The target was a bacterial GIY-YIG domain-containing protein.

Target sequence: MYYVYVLKNEEGELYIGQTSDLKARLKAHNEAKNRSTRGHRWEVVYYEAYKAKEDALDRERQLKKHGQAKRWLKQRIARSLQSST

Starting nanobody, numbered sequentially along the chain: QVQLAETGGGLVQPGGARTLSCAASESIDSFDAMGWYRQAPGKPRELVAEISVDGETIYGDSLKGRFTISRDNAANTVNLQMNNLAPEDTALYYCNAERFRDHILTDYWGQGTQVTVSS

Predicted starting complex, target first:
């Protein structure tokens, strides 16, 4: 399975990525192994799974562009984006 | 340290017009999009309008074509022209800027400016 995922950090910033191994990718982000996410604590707030890699890549590109797809996702997961404990 | 400052709020009579302006501490071209959101008491924050760096616009569903967003690169502002205002438009209006860099989406928010429509 290929995952398109959204992380949120302690400052409320979002990271959008694609991976075939979400657990390993999240561990890498939180262990400062990724330059983009180093220095912050990240939690998964949303993910989608696709059987075909190309479908996951297309969805990742769609969410990274300006437009309705990103806006509707943020509305769909609004409670997950606001959760803090 | 990105800062956004809203101006143009206040009391307006029904049917009136008002222009909100958002000044940014950086060039407005440095953001992928800028826009306006509003929040009335007891309601969720909703999109009013968004304009991309390429000039593409998106409007919230409830506006009935009464609002227009624009970029003013000379003034380094993003402006919201509001026409035919009604009591339902009463809200705190926030400027927003989005930057997408290194796979990270960062949102910046202003403090908000109150628009109150009363008879």
């Amino acid at each position: 399975m290929y995952y398109v995922y959204v992380l949120k950090n302690e400052e409320g910033e979002l990271y959008i990525g694609q991976t075939s191994d979400l657990k390993a990718r999240l561990k890498a982000h939180n262990e400062a192994k990724n330059r983009s996410t180093r220095g912050h604590r990240w939690e998964v707030v949303y993910y989608e799974a696709y059987k075909a890699k190309e479908d996951a890549l297309d969805r990742e590109r769609q969410l990274k562009k300006h437009g309705q797809a990103k806006r509707w996702l943020k509305q769909r997961i609004a409670r997950s984006l606001q959760s803090s404990t | 340290q990105v800062q956004l400052a809203e101006t143009g709020g206040g009391l307006v009579q029904p049917g009136g017009a008002r222009t909100l302006s958002c000044a940014a501490s950086e060039s407005i071209d440095s953001f992928d999009a800028m826009g306006w959101y509003r929040q009335a008491p007891g309601k969720p924050r909703e999109l009013v309008a968004e304009i991309s760096v390429d000039g593409e616009t998106i409007y919230g569903d409830s506006l009935k074509g009464r609002f227009t967003i624009s970029r003013d690169n000379a003034a380094n502002t993003v402006n919201l022209q509001m026409n035919n205002l009604a009591p339902e438009d009463t809200a705190l209006y926030y400027c927003n800027a989005e930057r997408f860099r290194d796979h990270i989406l960062t949102d910046y928010w202003g403090q908000g400016t109150q628009v109150t429509v009363s008879s």

All structures and binding outcomes described here came from prediction, and none was measured.

Trial 1 changed E to T at position 56, a CDR2 residue with no stable target contact. In summary, the replacement was predicted to be neutral. T56 also made no lasting contact, which probably explains the result, although binder I104 newly met target S36. The starting design remained the template, the best design so far and the basis for the next trial.

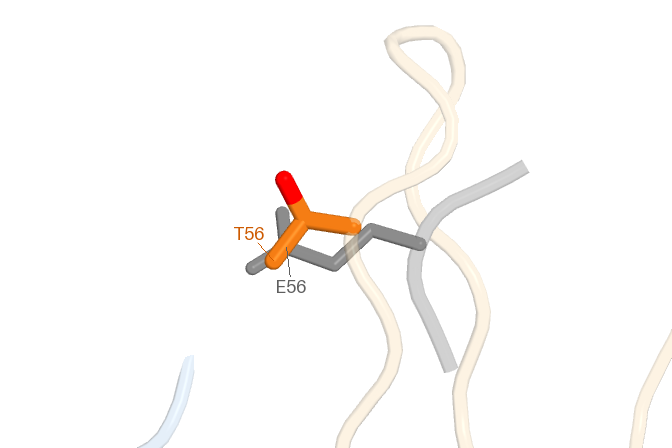
E to T at position 56, with the old side chain in gray and the new in orange; target residues, blue in other close-ups, are too distant to be drawn. Here and below, any dashes link polar atoms that lie close in one sampled model; only those that persist from model to model count as bonds in the text.

Trial 2 changed D to S at position 32 in CDR1, where the aspartate grazed target H66. This amounted to a neutral replacement for modelled binding. S32 had no persistent contact, suggesting that the brush with H66 mattered little, and the template was unchanged.

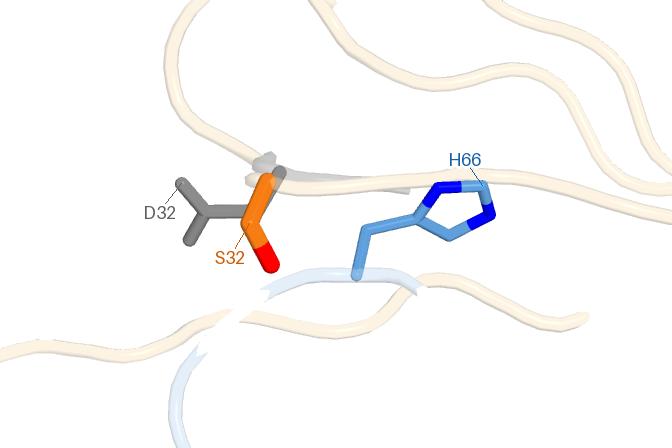
D to S at position 32, with target H66.

Trial 3 made two CDR3 replacements, F to L at position 100 and H to V at position 103. Both original residues lay against target K64; H103 also contacted target Y15, hydrogen-bonded to K64 and paired its backbone with that of target I16. Afterwards, the binder showed a loss in predicted affinity relative to the template. It could not be placed reliably on the target. Valine lacks histidine's ring and polar atoms, a plausible cause, but neither replacement was isolated.

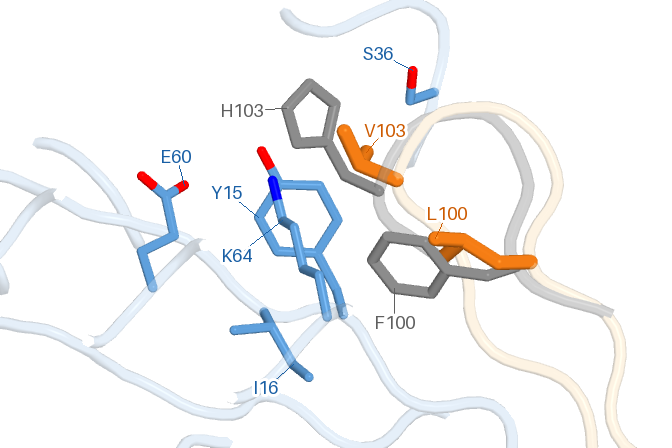
H to V at position 103 and F to L at position 100, with target Y15, I16 and K64.

Trial 4 combined D to Y at position 32, beside target H66, with E to D at position 98, whose CDR3 glutamate formed salt bridges with target K70 and K74. The prediction, in short, was a setback. No dependable binding geometry emerged. Aspartate keeps the charge but may have been too short to reach the lysines, although the tyrosine could also have contributed.

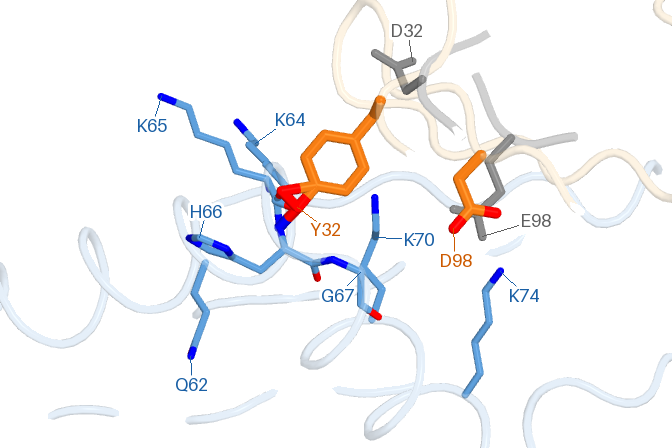
D to Y at position 32 and E to D at position 98, with target H66, K70 and K74.

Trial 5 changed D to L at position 32 and E to R at position 98, again altering the residues facing target H66 and the K70 and K74 pair. The combination counted as a downgrade to computed binding. The binder's position was uncertain, but a positive arginine would be expected to repel the lysines. The leucine's share was unknown.

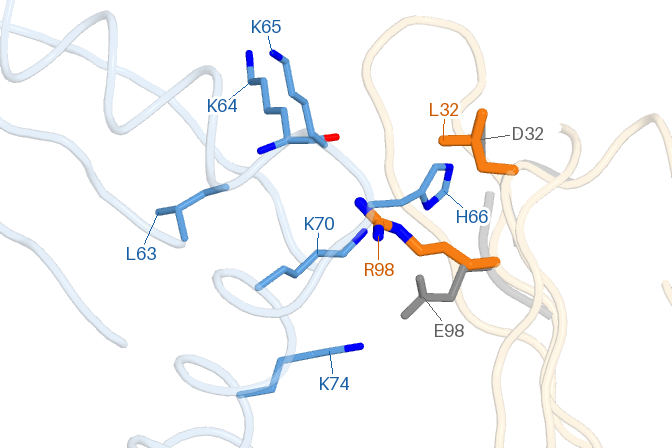
E to R at position 98 and D to L at position 32, laid onto the template's pose, with target H66, K70 and K74.

Trial 6 changed only E to Y at position 98, the partner of target K70 and K74. With this replacement, predicted affinity fell below that of the template. The complex was again poorly defined. Every variant so far that had removed, reversed or shortened the reach of this charge fared worse, suggesting that the lysines called for a long acidic side chain.

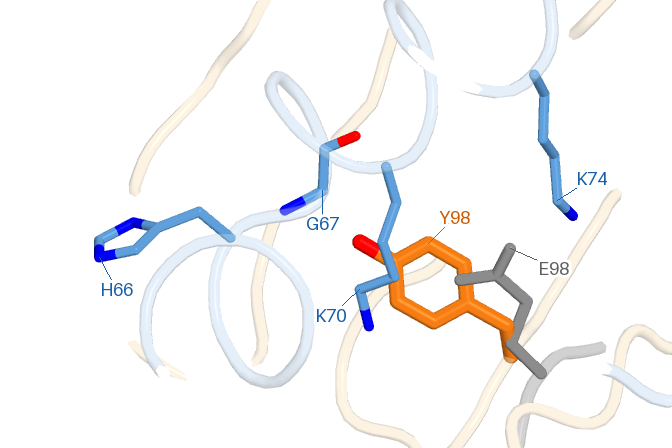
E to Y at position 98, with target K70 and K74.

Trial 7 introduced D to Y at position 32, D to S at position 102 and I to F at position 104. D32 had skimmed target H66 and D102 target Y15 and S36, while I104 rested against target E13 and W42. Taken together, the replacements were a predicted setback. No trustworthy pose was obtained, so contacts could not show which was responsible.

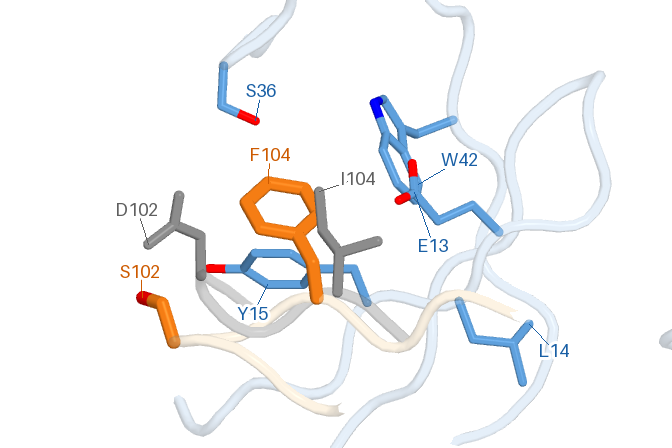
I to F at position 104 and D to S at position 102, with target E13, Y15, S36 and W42.

Trial 8 changed F to V at position 100, D to E at position 102 and D to N at position 107. F100 had leaned on target K64, D102 lay at the fringe of target Y15 and S36, and D107 formed a salt bridge with target K74. The set represented a downgrade to modelled binding. The binder had no clear placement; reduced packing at position 100 and loss of charge at 107 were both possible causes.

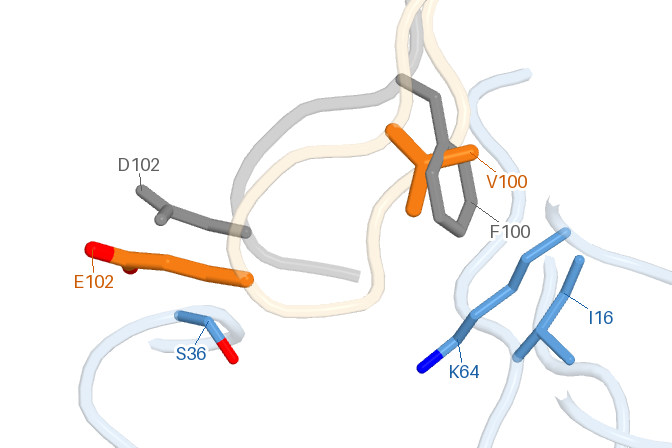
F to V at position 100 and D to E at position 102, with target I16, S36 and K64.

Trial 9 changed I to G at position 104, where the side chain had contacted target E13 and W42. After the replacement, the binder lost predicted affinity relative to the template, still the starting design. Its orientation was unresolved. Glycine probably removed useful nonpolar packing and may have loosened the segment between binder H103 and L105, both of which bonded to the target's backbone.

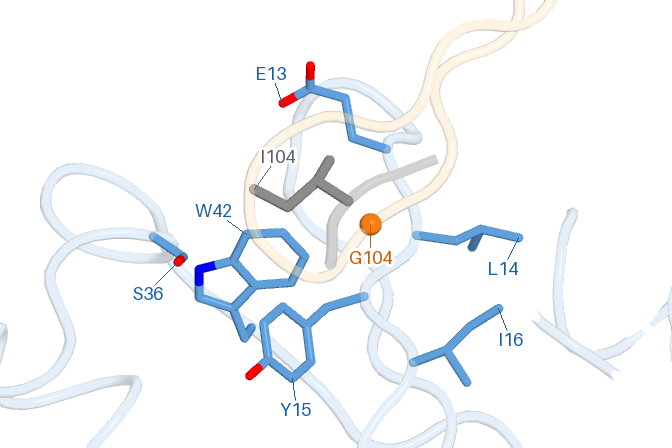
I to G at position 104, laid onto the template's pose, with target E13, Y15 and W42.

Trial 10 made two CDR2 replacements, S to F at position 52 and I to F at position 58. The original residues touched target H66 and G67, respectively. The predicted result was a large improvement, and this design became the template. F52 lay against target G67, Q68 and R71, and F58 against target R71, W72 and Q75. Binder H103 gained a hydrogen bond to the backbone of target I16, while binder E98 lost its bridge to target K70. The rings probably covered the helix more fully, using the room beside glycine and the flat face of arginine, but neither could be credited alone.

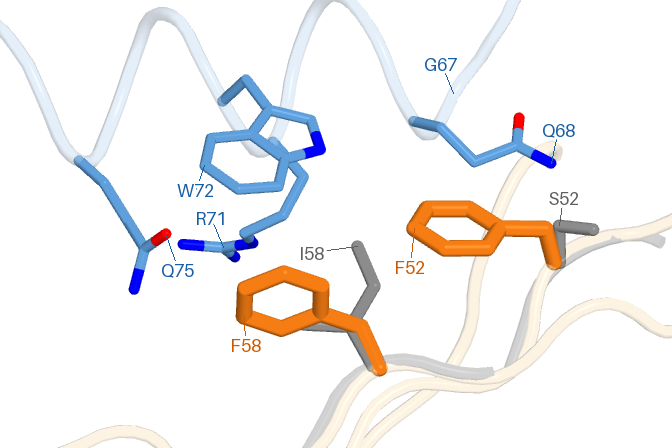
I to F at position 58 and S to F at position 52, with the old binder laid onto the new pose beside target G67, Q68, R71, W72 and Q75.

Trial 11 changed H to I at position 103. The histidine had nestled against target Y15 and K64 and hydrogen-bonded to K64 and the backbone of target I16. This was a severe downgrade to predicted binding. No reliable complex was found. Isoleucine, like the earlier valine, is branched and cannot form side-chain hydrogen bonds, so the site appeared to favor a flat, polar ring.

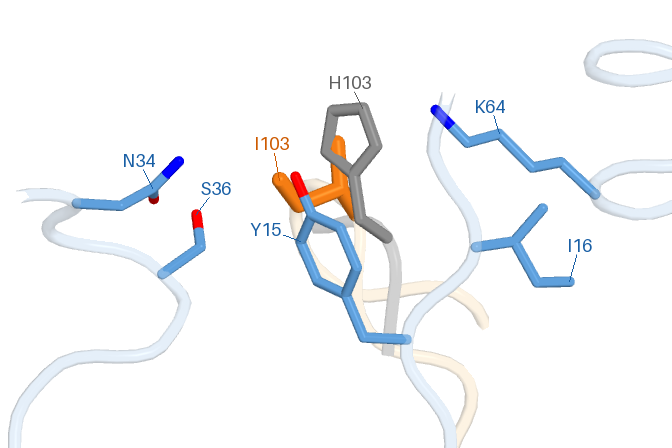
H to I at position 103, with target Y15, I16 and K64.

Trial 12 combined E to Y at position 56, F to W at position 100 and I to Y at position 104. In this template, E56 touched and hydrogen-bonded to target Q68, F100 contacted target I16 and K64, and I104 met target E13, S36 and W42. The variant showed about the same predicted affinity as the template, which was retained.

Y56 kept the Q68 contact without the hydrogen bond, W100 kept its packing and bonded to the K64 backbone, and Y104 exchanged target S36 for Y15. Binder E98 regained target K70, but binder F52 lost target Q68, binder D102 its hydrogen bond to target S36, and binder H103 its packing against K64. Gains and losses may have cancelled. The tolerance of tyrosine also argued against blaming bulk at position 104 alone for trial 7.

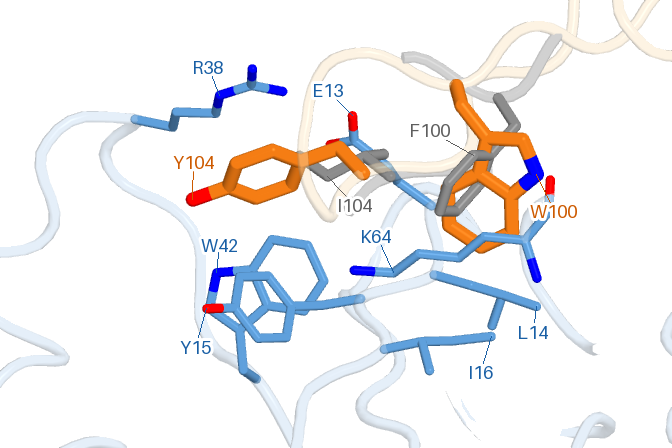
I to Y at position 104 and F to W at position 100, with target E13, Y15, I16, W42 and K64.

Trial 13 changed E to D at position 98, F to Y at position 100 and T to I at position 106. E98 had paired with target K74, F100 adjoined target I16 and K64, and T106 touched and hydrogen-bonded to target E13. Overall, the prediction was a major setback. The pose was indeterminate, leaving the shorter acid and the lost threonine hydroxyl as plausible but unseparated causes, alongside any effect of the tyrosine.

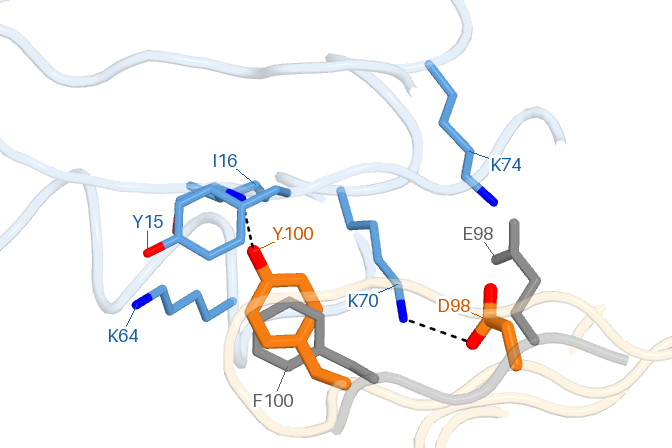
F to Y at position 100 and E to D at position 98, with target I16, K64, K70 and K74.

Trial 14 introduced F to V at position 52, D to Y at position 54 and L to P at position 105. F52 had covered target G67, Q68 and R71, and D54 hydrogen-bonded to Q68. L105 contacted target L14 and K70 and paired with the L14 backbone. The set amounted to a steep downgrade to computed binding. No convincing arrangement emerged. Proline lacks the amide hydrogen used in strand pairing and may have disrupted it, though the CDR2 replacements could also have cost contacts.

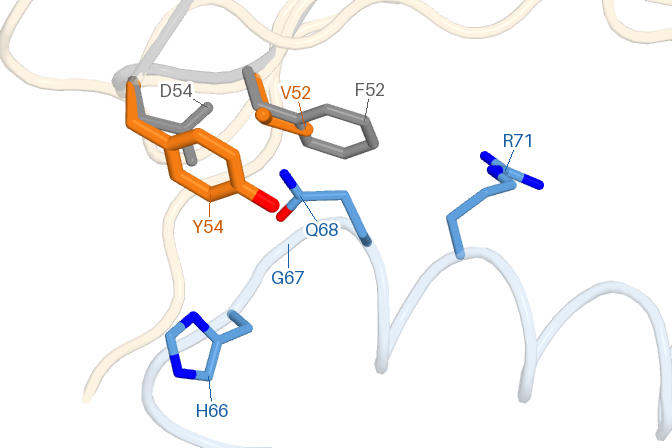
D to Y at position 54 and F to V at position 52, laid onto the template's pose, with target G67, Q68 and R71.

Trial 15 changed D to G at position 102, a residue linked to target S36 by a backbone hydrogen bond. After this replacement, the binder showed a gain in predicted affinity and became the template. G102 only brushed target K64. Binder E98 recovered its bridge to target K70 and binder F100 also reached K70, while binder H103 stopped packing against K64. Glycine's flexibility may have let the loop settle more favorably, since its own contacts did not explain the gain.

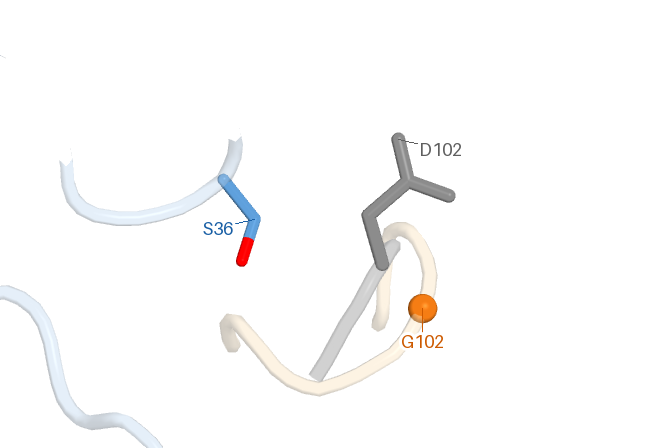
D to G at position 102, with target S36.

Trial 16 changed F to L at position 31, E to T at position 56 and F to M at position 100. F31 had no sustained target contact, E56 now only grazed target Q68, and F100 lay against target I16, K64 and K70. In summary, the set was a predicted improvement and was carried forward. L31 and T56 remained peripheral, while M100 contacted I16 and K64. Binder H103 again rested against K64, and binder E98 lost its K70 bridge. Flexible methionine may have fitted better, particularly as T56 had been neutral on the starting design, but its effect was not isolated.

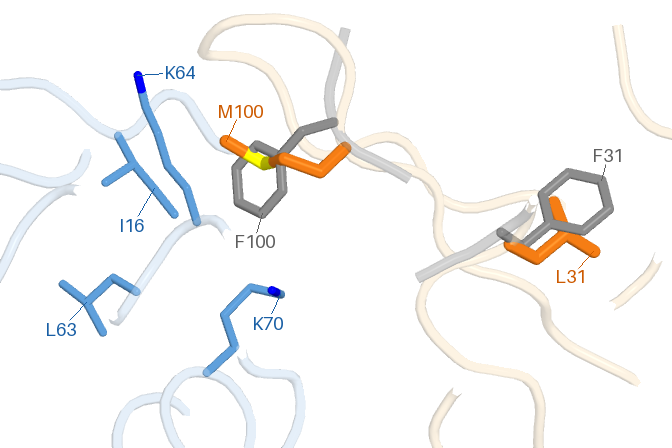
F to M at position 100 and F to L at position 31, with target I16, K64 and K70.

The design from trial 16 was the best overall, with a confidently modelled interface and far better predicted binding than the start. It carried L31, F52, T56, F58, M100 and G102.

Final sequence: QVQLAETGGGLVQPGGARTLSCAASESIDSLDAMGWYRQAPGKPRELVAEIFVDGTTFYGDSLKGRFTISRDNAANTVNLQMNNLAPEDTALYYCNAERMRGHILTDYWGQGTQVTVSS

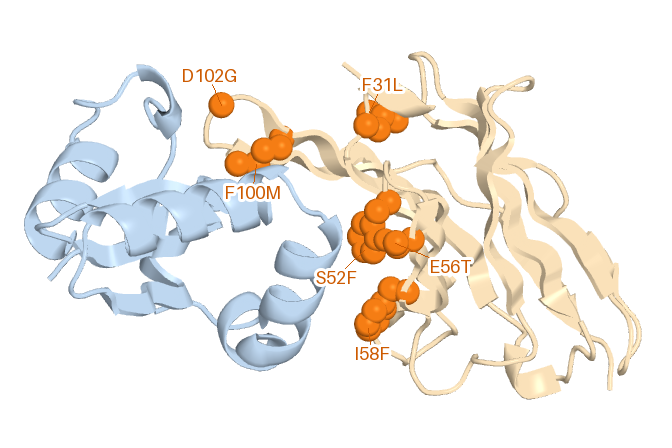
The final complex, with the target in pale blue, the binder in pale orange and side chains differing from the start as orange spheres.

The predictions favored a binder whose CDR3 paired with the target strand, through backbone bonds from binder H103 and L105 to target I16 and L14. Along this loop they preferred histidine at 103, a substantial hydrophobic or aromatic side chain at 104 against target W42, and glycine at 102. Leading designs kept T106 bonded to target E13, a long acid at 98 for target K74, and methionine or phenylalanine at 100 against target I16 and K64. The salt bridge to target K70 appeared dispensable.

On the target helix, the predictions favored phenylalanines at binder positions 52 and 58 together around target R71, which in the final model also engaged binder Y37, L47 and E50. Binder position 56 was permissive. They disfavored tyrosine at 98, a branched aliphatic residue at 103 and glycine at 104. Aspartate or arginine at 98, proline at 105 and isoleucine at 106 also appeared best avoided, although that evidence came only from combined replacements.